Nanobody design against nucleotide reductase subunit C

The target is nucleotide reductase subunit C from Muldoonvirus, possibly a single domain of it.

Target sequence: MKQLADVLKLIADEFYENGKEPGESWDLVDEDDWTDEGKYQYRSDVYFIPEHDVHVCVSSSRSGSHWSDWYYGDYYFSIVAPQTKTVTVTSYPSLEGDWNEAIINGD

Starting nanobody, numbered sequentially rather than by an antibody scheme: EVQLVESGGGLVQAGESLRLSCAASGSKFSFPEMGWYRQPPGKQREGVAAITSRGTTHYAESVKGRFAISKANAKNTVYLQMNSLRPEDTAVYYCKVESFSNSYWGQGTQVTVSS

A model of the two together, with the target as the first chain:
Amino acid sequence: MKQLADVLKLIADEFYENGKEPGESWDLVDEDDWTDEGKYQYRSDVYFIPEHDVHVCVSSSRSGSHWSDWYYGDYYFSIVAPQTKTVTVTSYPSLEGDWNEAIINGD
Amino acid sequence: EVQLVESGGGLVQAGESLRLSCAASGSKFSFPEMGWYRQPPGKQREGVAAITSRGTTHYAESVKGRFAISKANAKNTVYLQMNSLRPEDTAVYYCKVESFSNSYWGQGTQVTVSS
Repeated sequence: MKQLADVLKLIADEFYENGKEPGESWDLVDEDDWTDEGKYQYRSDVYFIPEHDVHVCVSSSRSGSHWSDWYYGDYYFSIVAPQTKTVTVTSYPSLEGDWNEAIINGD
Repeated sequence: EVQLVESGGGLVQAGESLRLSCAASGSKFSFPEMGWYRQPPGKQREGVAAITSRGTTHYAESVKGRFAISKANAKNTVYLQMNSLRPEDTAVYYCKVESFSNSYWGQGTQVTVSS
């Protein structure tokens, strides 16, 4: 039951021991992008870690600009789990046929 | 370890085009940001263009409309298409990639634009 807190510590330790990078065995399953929020930017990426059979969310922050040095803030780790839902997307493509312009003038 | 291999530099005439490429190896993940910087003779290195992992681009004002940055995520490769080159674009061009806490720089490739 409580092994998740111990696993989380091992994951964070591996990240820091790897020079603040994901471990070699981690599989990226949900890639984020930096937020477009000015000087401070954030992202959260999700990895699957086979050795522990868990998903981890790694939350990162940085400050600076594209033209100067970036400074990276603290990292946060949480065990997460996939949740799948189905959504319906409705679209209305044109039917086959060429009438679209002929109706405009009524002649 | 992360390694960067730049290519595509050279000598061209003003008005011509060049395409730089930079392949990053040593990581199986996309880098959060990749970009190009340049150092003109006798001047400080300056930013040219950057692209994020999801494709958002940023350009220095001096190159907007002439240069285009792009990437190939499957190869961790970033490109810089340089059109309408001018003598003032002469510089050593460096690839830069960002990870979570580290910046990695290429060794540079010379671009020389003669009038």

All structures and effects on binding described here are computed predictions, not measurements.

The first variant changes Glu98 to Gly in CDR3, and I'd call it a predicted loser against the starting design, which remains the reference. Glu98 lies against target Trp70 and hydrogen bonds to Tyr72. Glycine has no side chain for either job, and the binder no longer settles into a convincing pose.

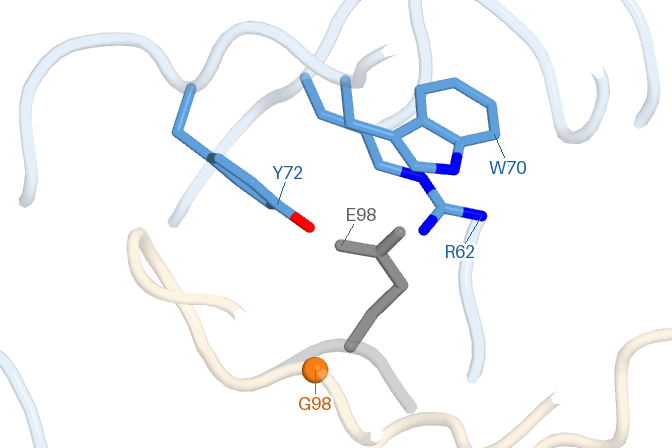
Glu98 to Gly near target Arg62, Trp70 and Tyr72, with the old side chain gray, the new residue orange and the target's residues blue. Only one of the repeated predictions is pictured each time, with dashes for its possible hydrogen bonds; the text follows the consensus of the predictions, so the two can differ.

The variant combining Thr56 to Gln in CDR2 with Asn102 to His in CDR3 should, by prediction, bind much more tightly, and it becomes the reference. Thr56 only grazes target Asp33, whereas the longer glutamine rests against it and hydrogen bonds to both Asp33 and the Trp34 backbone. His102 gives up asparagine's hydrogen bond to target Glu21, though binder Phe100 picks up contacts with that residue. The glutamine's reach is a plausible explanation, but neither replacement is tested alone.

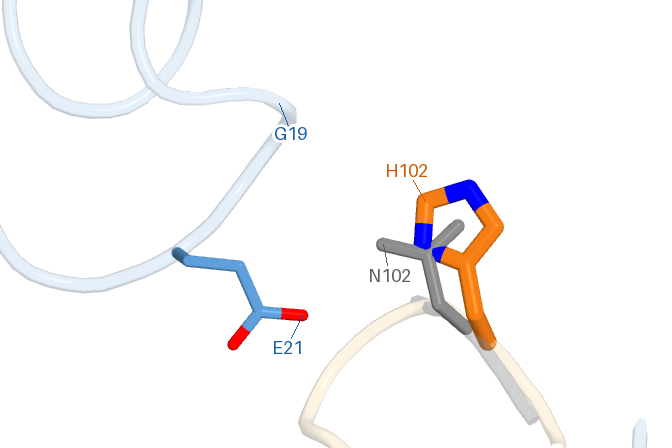
Asn102 to His, with target Gly19 and Glu21.

The expected consequence of Phe100 to Asn in CDR3 is weaker binding. The phenylalanine lies against target Glu21, Pro22 and Arg43. Asparagine keeps a backbone hydrogen bond to Tyr75 and adds a bond to Asp45, but loses that packing. A new polar contact apparently does not pay for the loss of a broad nonpolar ring.

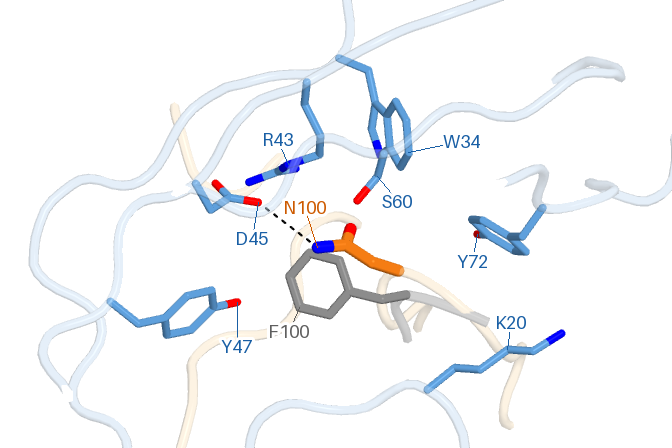
Phe100 to Asn, with target residues including Arg43, Asp45 and Tyr47.

For Glu33 to Tyr in CDR1 together with Arg54 to Gly in CDR2, the computed call is strongly unfavorable. Binder Glu33 forms a salt bridge with target Arg62 and hydrogen bonds to His66 and Trp70, while Arg54 lies along the acidic stretch from target Glu31 to Asp33. Two charges suited to their surroundings disappear at once, and no reliable pose remains. This variant cannot apportion the blame.

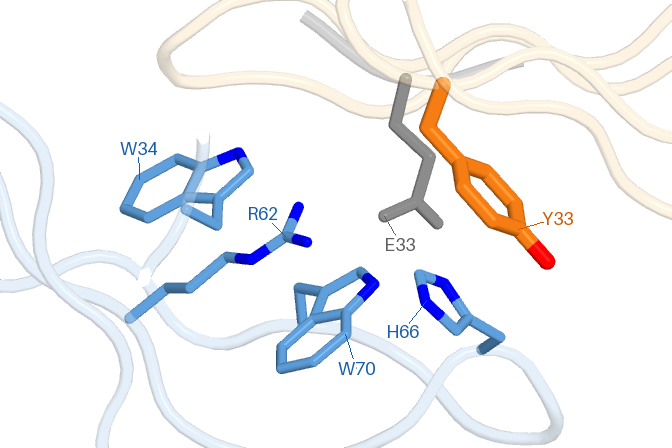
Glu33 to Tyr, with target Trp34, Arg62, His66 and Trp70.

With His58 to Ser installed in CDR2, the nanobody is predicted to be an inferior binder. Both side chains hydrogen bond to target His66 and pack against it, so the direct contacts do not explain the decline. Nearby, binder Thr52 loses its packing on target Asp33.

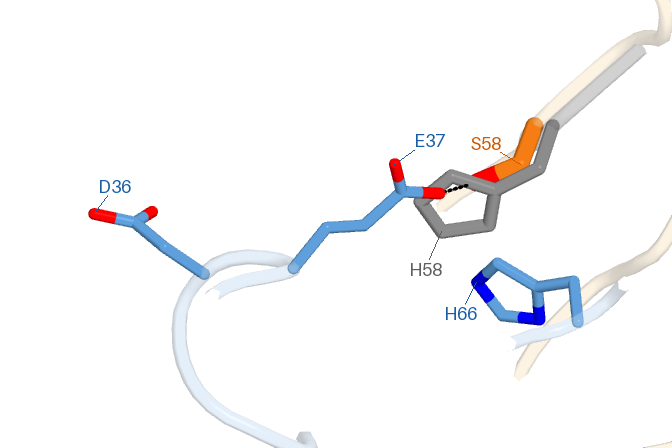
His58 to Ser, with target Asp36, Glu37 and His66.

I'd call Gly55 to Leu in CDR2 a loser for predicted binding. Gly55 only brushes target Asp33, and leucine finds no lasting contact. The cost may lie within the loop, since glycine allows backbone angles that leucine disfavors.

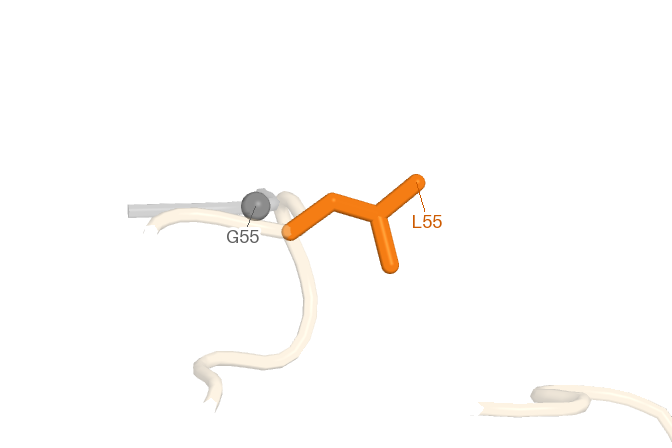
Gly55 to Leu, with no target residue close enough to be drawn.

The Glu33 to Met variant is expected to bind far less tightly than the reference. Methionine has similar reach but cannot replace the salt bridge to target Arg62 or the carboxylate's hydrogen bonds to His66 and Trp70, and the pose becomes uncertain. Here the glutamate is the only residue replaced, which suggests that its loss could also suffice to explain the tyrosine variant.

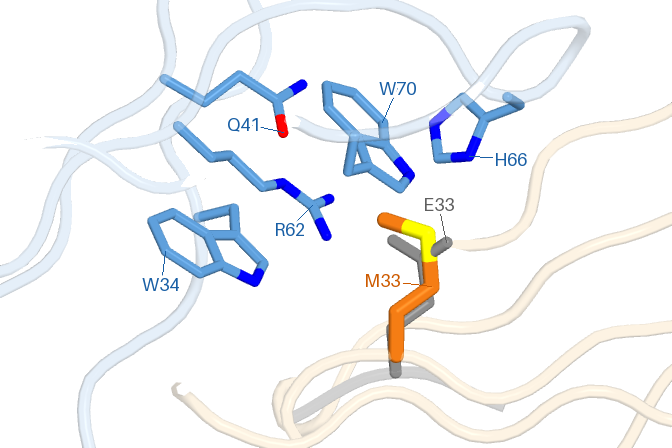
Glu33 to Met, laid onto the earlier design's pose, with target residues including Arg62, His66 and Trp70.

The modelled consequence of Ser53 to His in CDR2 is greatly weakened binding. The serine hydrogen bonds to both Glu31 and Arg43 of the target, and with histidine there is no dependable pose. A small hydroxyl probably fits between these charged residues where a ring cannot.

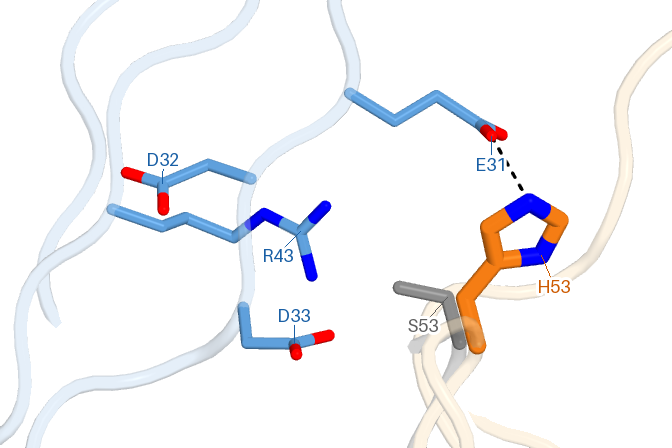
Ser53 to His, with target Glu31, Asp32, Asp33 and Arg43.

Ser53 to Gln paired with His58 to Arg is also evaluated, and the prediction is very unfavorable. The reference's hydrogen bonds from these positions, to target Glu31, Arg43 and His66, give way to a complex that cannot be placed with confidence. Crowding at position 53 would fit the histidine result, but the arginine may contribute too.

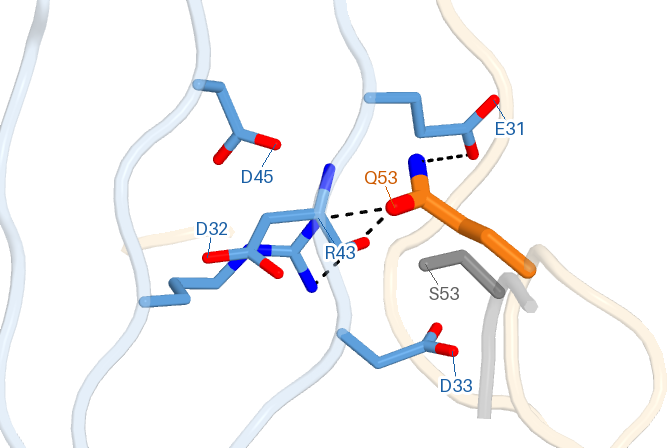
Ser53 to Gln, with target Glu31, Asp32, Asp33, Arg43 and Asp45.

With Ser101 to Thr in CDR3, the binder is expected to fall short of the reference. Serine hydrogen bonds to target Glu21 and the backbone of Gly19 and Lys20. Threonine keeps Glu21 and touches Phe15, but loses the other two. Binder Phe29 also shifts off target Pro22 and Trp26, so the extra methyl group seems to disturb the fit beyond its own position.

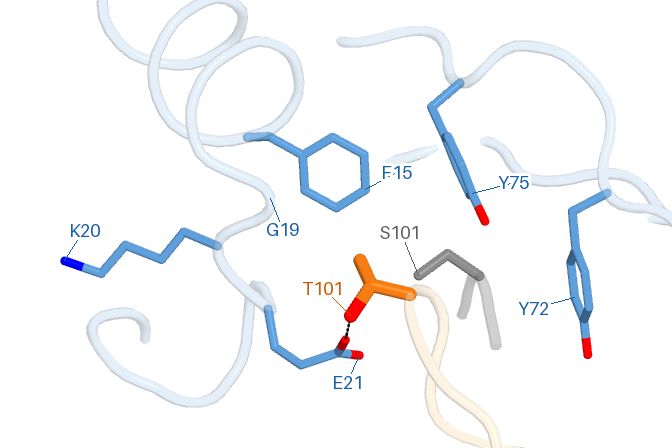
Ser101 to Thr, with target residues including Phe15, Gly19, Lys20 and Glu21.

I'd call Ser101 to Met plus His102 to Ile a heavy loser in the predictions. Two hydrophobic side chains replace the serine's hydrogen bonds to the target's Gly19 to Glu21 loop and the histidine's light contacts, and no credible pose emerges. Bulk at 101 may again be a problem, though the two effects cannot be separated.

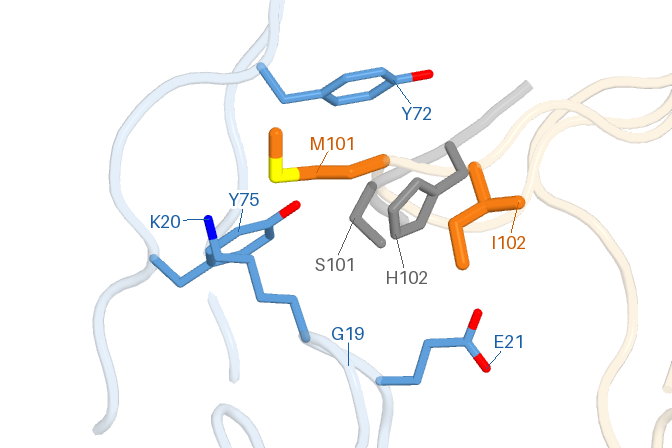
Ser101 to Met and His102 to Ile, with target Gly19, Lys20, Glu21, Tyr72 and Tyr75.

The His58 to Gly variant should bind much less tightly, according to the prediction. Glycine offers neither the hydrogen bond nor the side-chain packing against target His66, and the pose is no longer well defined. Serine keeps both, which may be why it costs less.

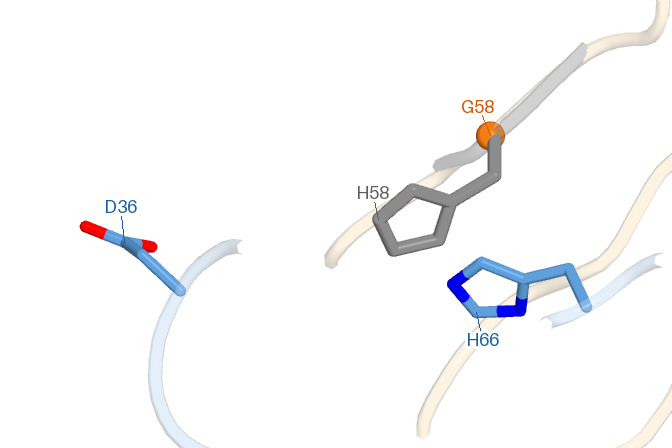
His58 to Gly, with target Asp36 and His66.

The predicted consequence of Pro32 to Trp in CDR1 is stronger binding, and this variant becomes the reference. Proline makes only glancing contact with target Asp33, Trp34 and Arg43. The indole packs against Trp34, Arg43, Ser60 and Tyr72, apparently filling space that proline leaves open, and a flat ring suits these aromatic and arginine neighbors. Binder Ser53 also settles against target Glu31 and Asp33, although it loses its hydrogen bond to Glu31.

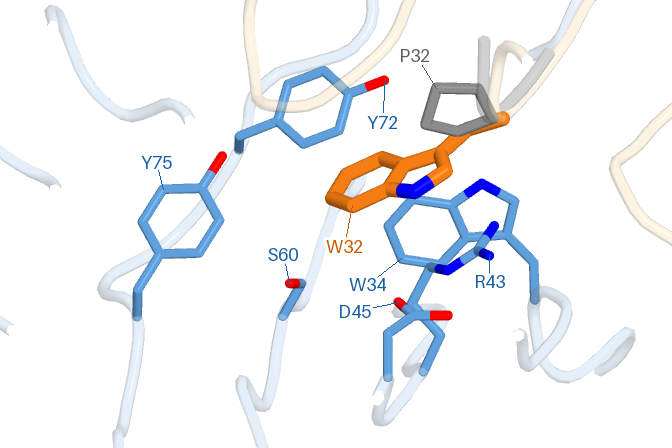
Pro32 to Trp, with target residues including Trp34, Arg43, Ser60 and Tyr72.

On His58 to Leu, the computed verdict is strongly unfavorable. Leucine packs against target His66 and Trp67, as histidine does in the current reference, but cannot hydrogen bond to His66. Binder Ser53 also loses its contacts with target Asp33. Taken with serine and glycine, this suggests that the hydrogen bond matters and packing alone is insufficient.

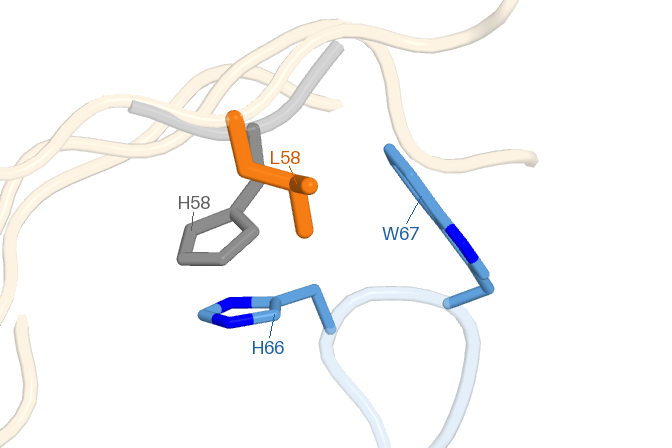
His58 to Leu, with target His66 and Trp67.

With Ser101 to Gly installed, the nanobody is predicted to be a superior binder, and it takes over as the reference. In the Trp32 background, the serine lies against target Tyr72 and hydrogen bonds to Tyr75. Glycine hardly touches either, but binder Glu98 now packs on Tyr72 and Phe100 gains a backbone hydrogen bond to Tyr75. Removing the side chain may let its neighbors seat better, consistent with the poorer showing of larger residues here.

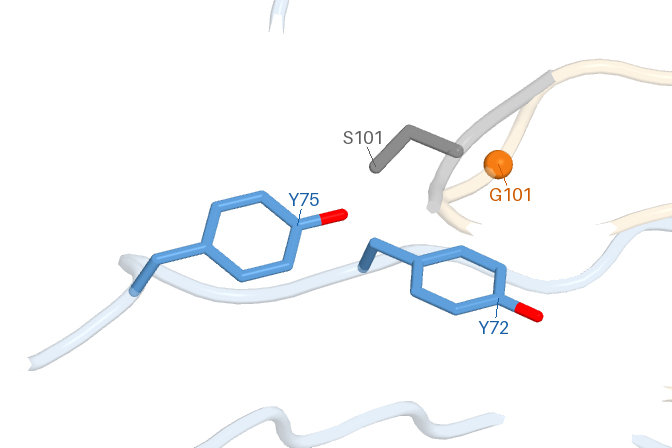
Ser101 to Gly, with target Tyr72 and Tyr75.

I'd call Phe100 to Gly a loser by a wide margin for predicted binding. The ring now packs against target Phe15, Pro22 and Tyr75, whereas glycine merely skims the surface. CDR1 suffers too, with Lys28 losing its salt bridge to target Asp27 and Phe29 leaving target Leu28. Phe100 appears to anchor this whole side of the interface.

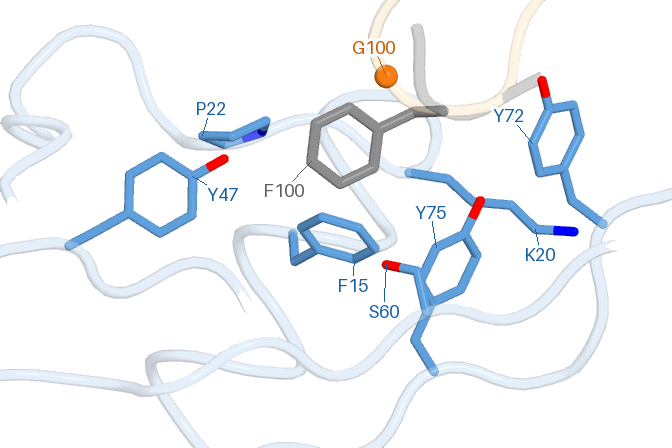
Phe100 to Gly, with target residues including Phe15, Pro22 and Tyr75.

The Arg54 to Gly variant is expected to bind less tightly than the reference. Arginine forms a salt bridge with target Asp30, hydrogen bonds to the Glu31 backbone and lies along Asp32 and Asp33. Glycine retains only the backbone hydrogen bond to Asp33. A long, positive side chain seems well matched to this run of acids.

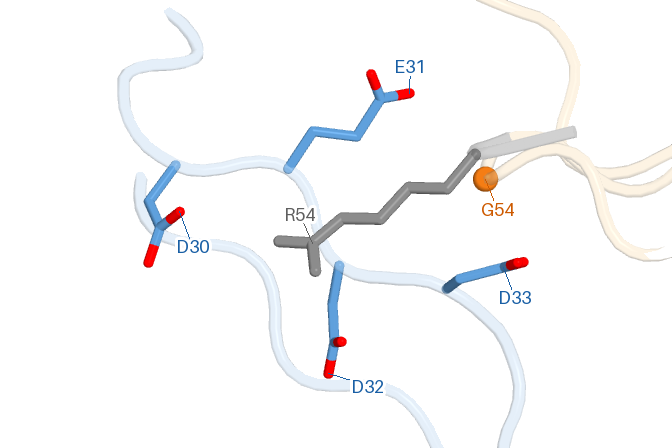
Arg54 to Gly, with target Asp30, Glu31, Asp32 and Asp33.

The computed consequence of Ser30 to Arg in CDR1 is much weaker binding. Serine sits at the edge of contact with target Glu31, and arginine forms a salt bridge with it. However, binder Lys28 loses its salt bridge to target Asp27, and Ser53 loses its packing on Glu31 and Asp33. The new pairing seems to come at the expense of established ones.

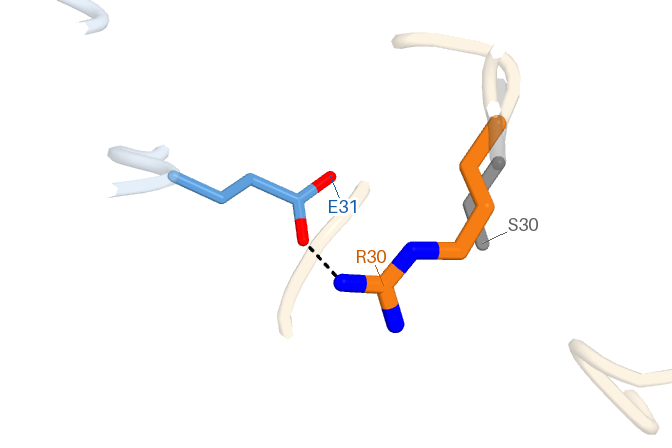
Ser30 to Arg, with target Glu31.

For Ser30 to Asp combined with Phe100 to Asn, the predicted call is strongly unfavorable. Aspartate puts a negative charge beside target Glu31, while asparagine keeps only Pro22 among the phenylalanine's partners. The salt bridge from binder Lys28 to target Asp27 is again lost. Asn100 is detrimental alone in an earlier reference, so the repulsion cannot take all the blame.

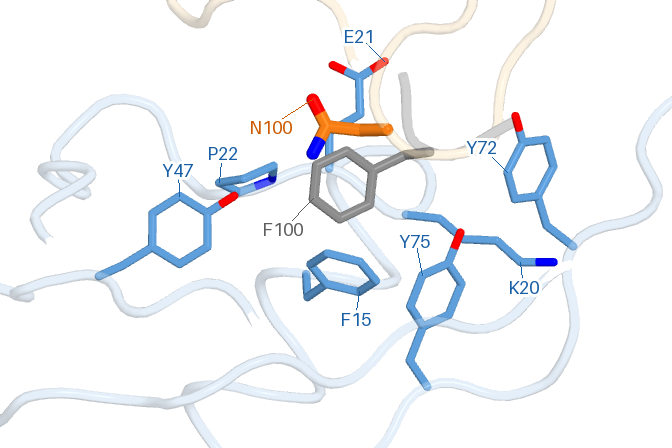
Phe100 to Asn, with target residues including Phe15, Pro22 and Tyr75.

The best design carries Pro32 to Trp, Thr56 to Gln, Ser101 to Gly and Asn102 to His. It has a confidently modelled interface and is predicted to bind far better than the starting nanobody.

Final sequence: EVQLVESGGGLVQAGESLRLSCAASGSKFSFWEMGWYRQPPGKQREGVAAITSRGQTHYAESVKGRFAISKANAKNTVYLQMNSLRPEDTAVYYCKVESFGHSYWGQGTQVTVSS

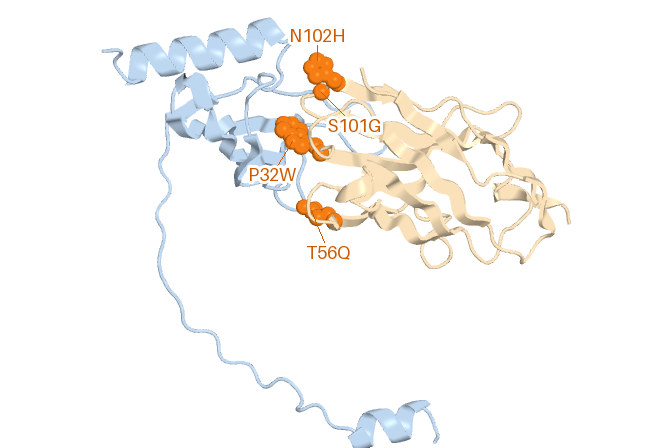
The final complex, with the target pale blue, the binder pale orange and the side chains that differ from the start as orange spheres.

Against this target, the predictions favor two aromatic anchors on the binder: Trp32 against target Trp34, Arg43, Ser60 and Tyr72, and Phe100 against Phe15, Pro22 and Tyr75. Around them, they favor specific polar partners: Glu33 for target Arg62 and His66, His58 for hydrogen bonding and packing at His66, Glu98 for Tyr72, and Arg54 for the acidic stretch from Asp30 to Asp33. Gln56 adds hydrogen bonds beside that stretch, though its benefit is seen only together with His102. Binder Lys28 and Phe29, never varied, hold the edge formed by target Asp27, Leu28 and Tyr47.

The predictions also favor keeping several binder positions small, with serine at 30 and 53 and glycine at 55 and 101. They argue against adding bulk there, shrinking Phe100, or trading the polar side chains at 33 and 58 for nonpolar ones. Even a new salt bridge is no predicted gain when neighboring contacts are lost with it.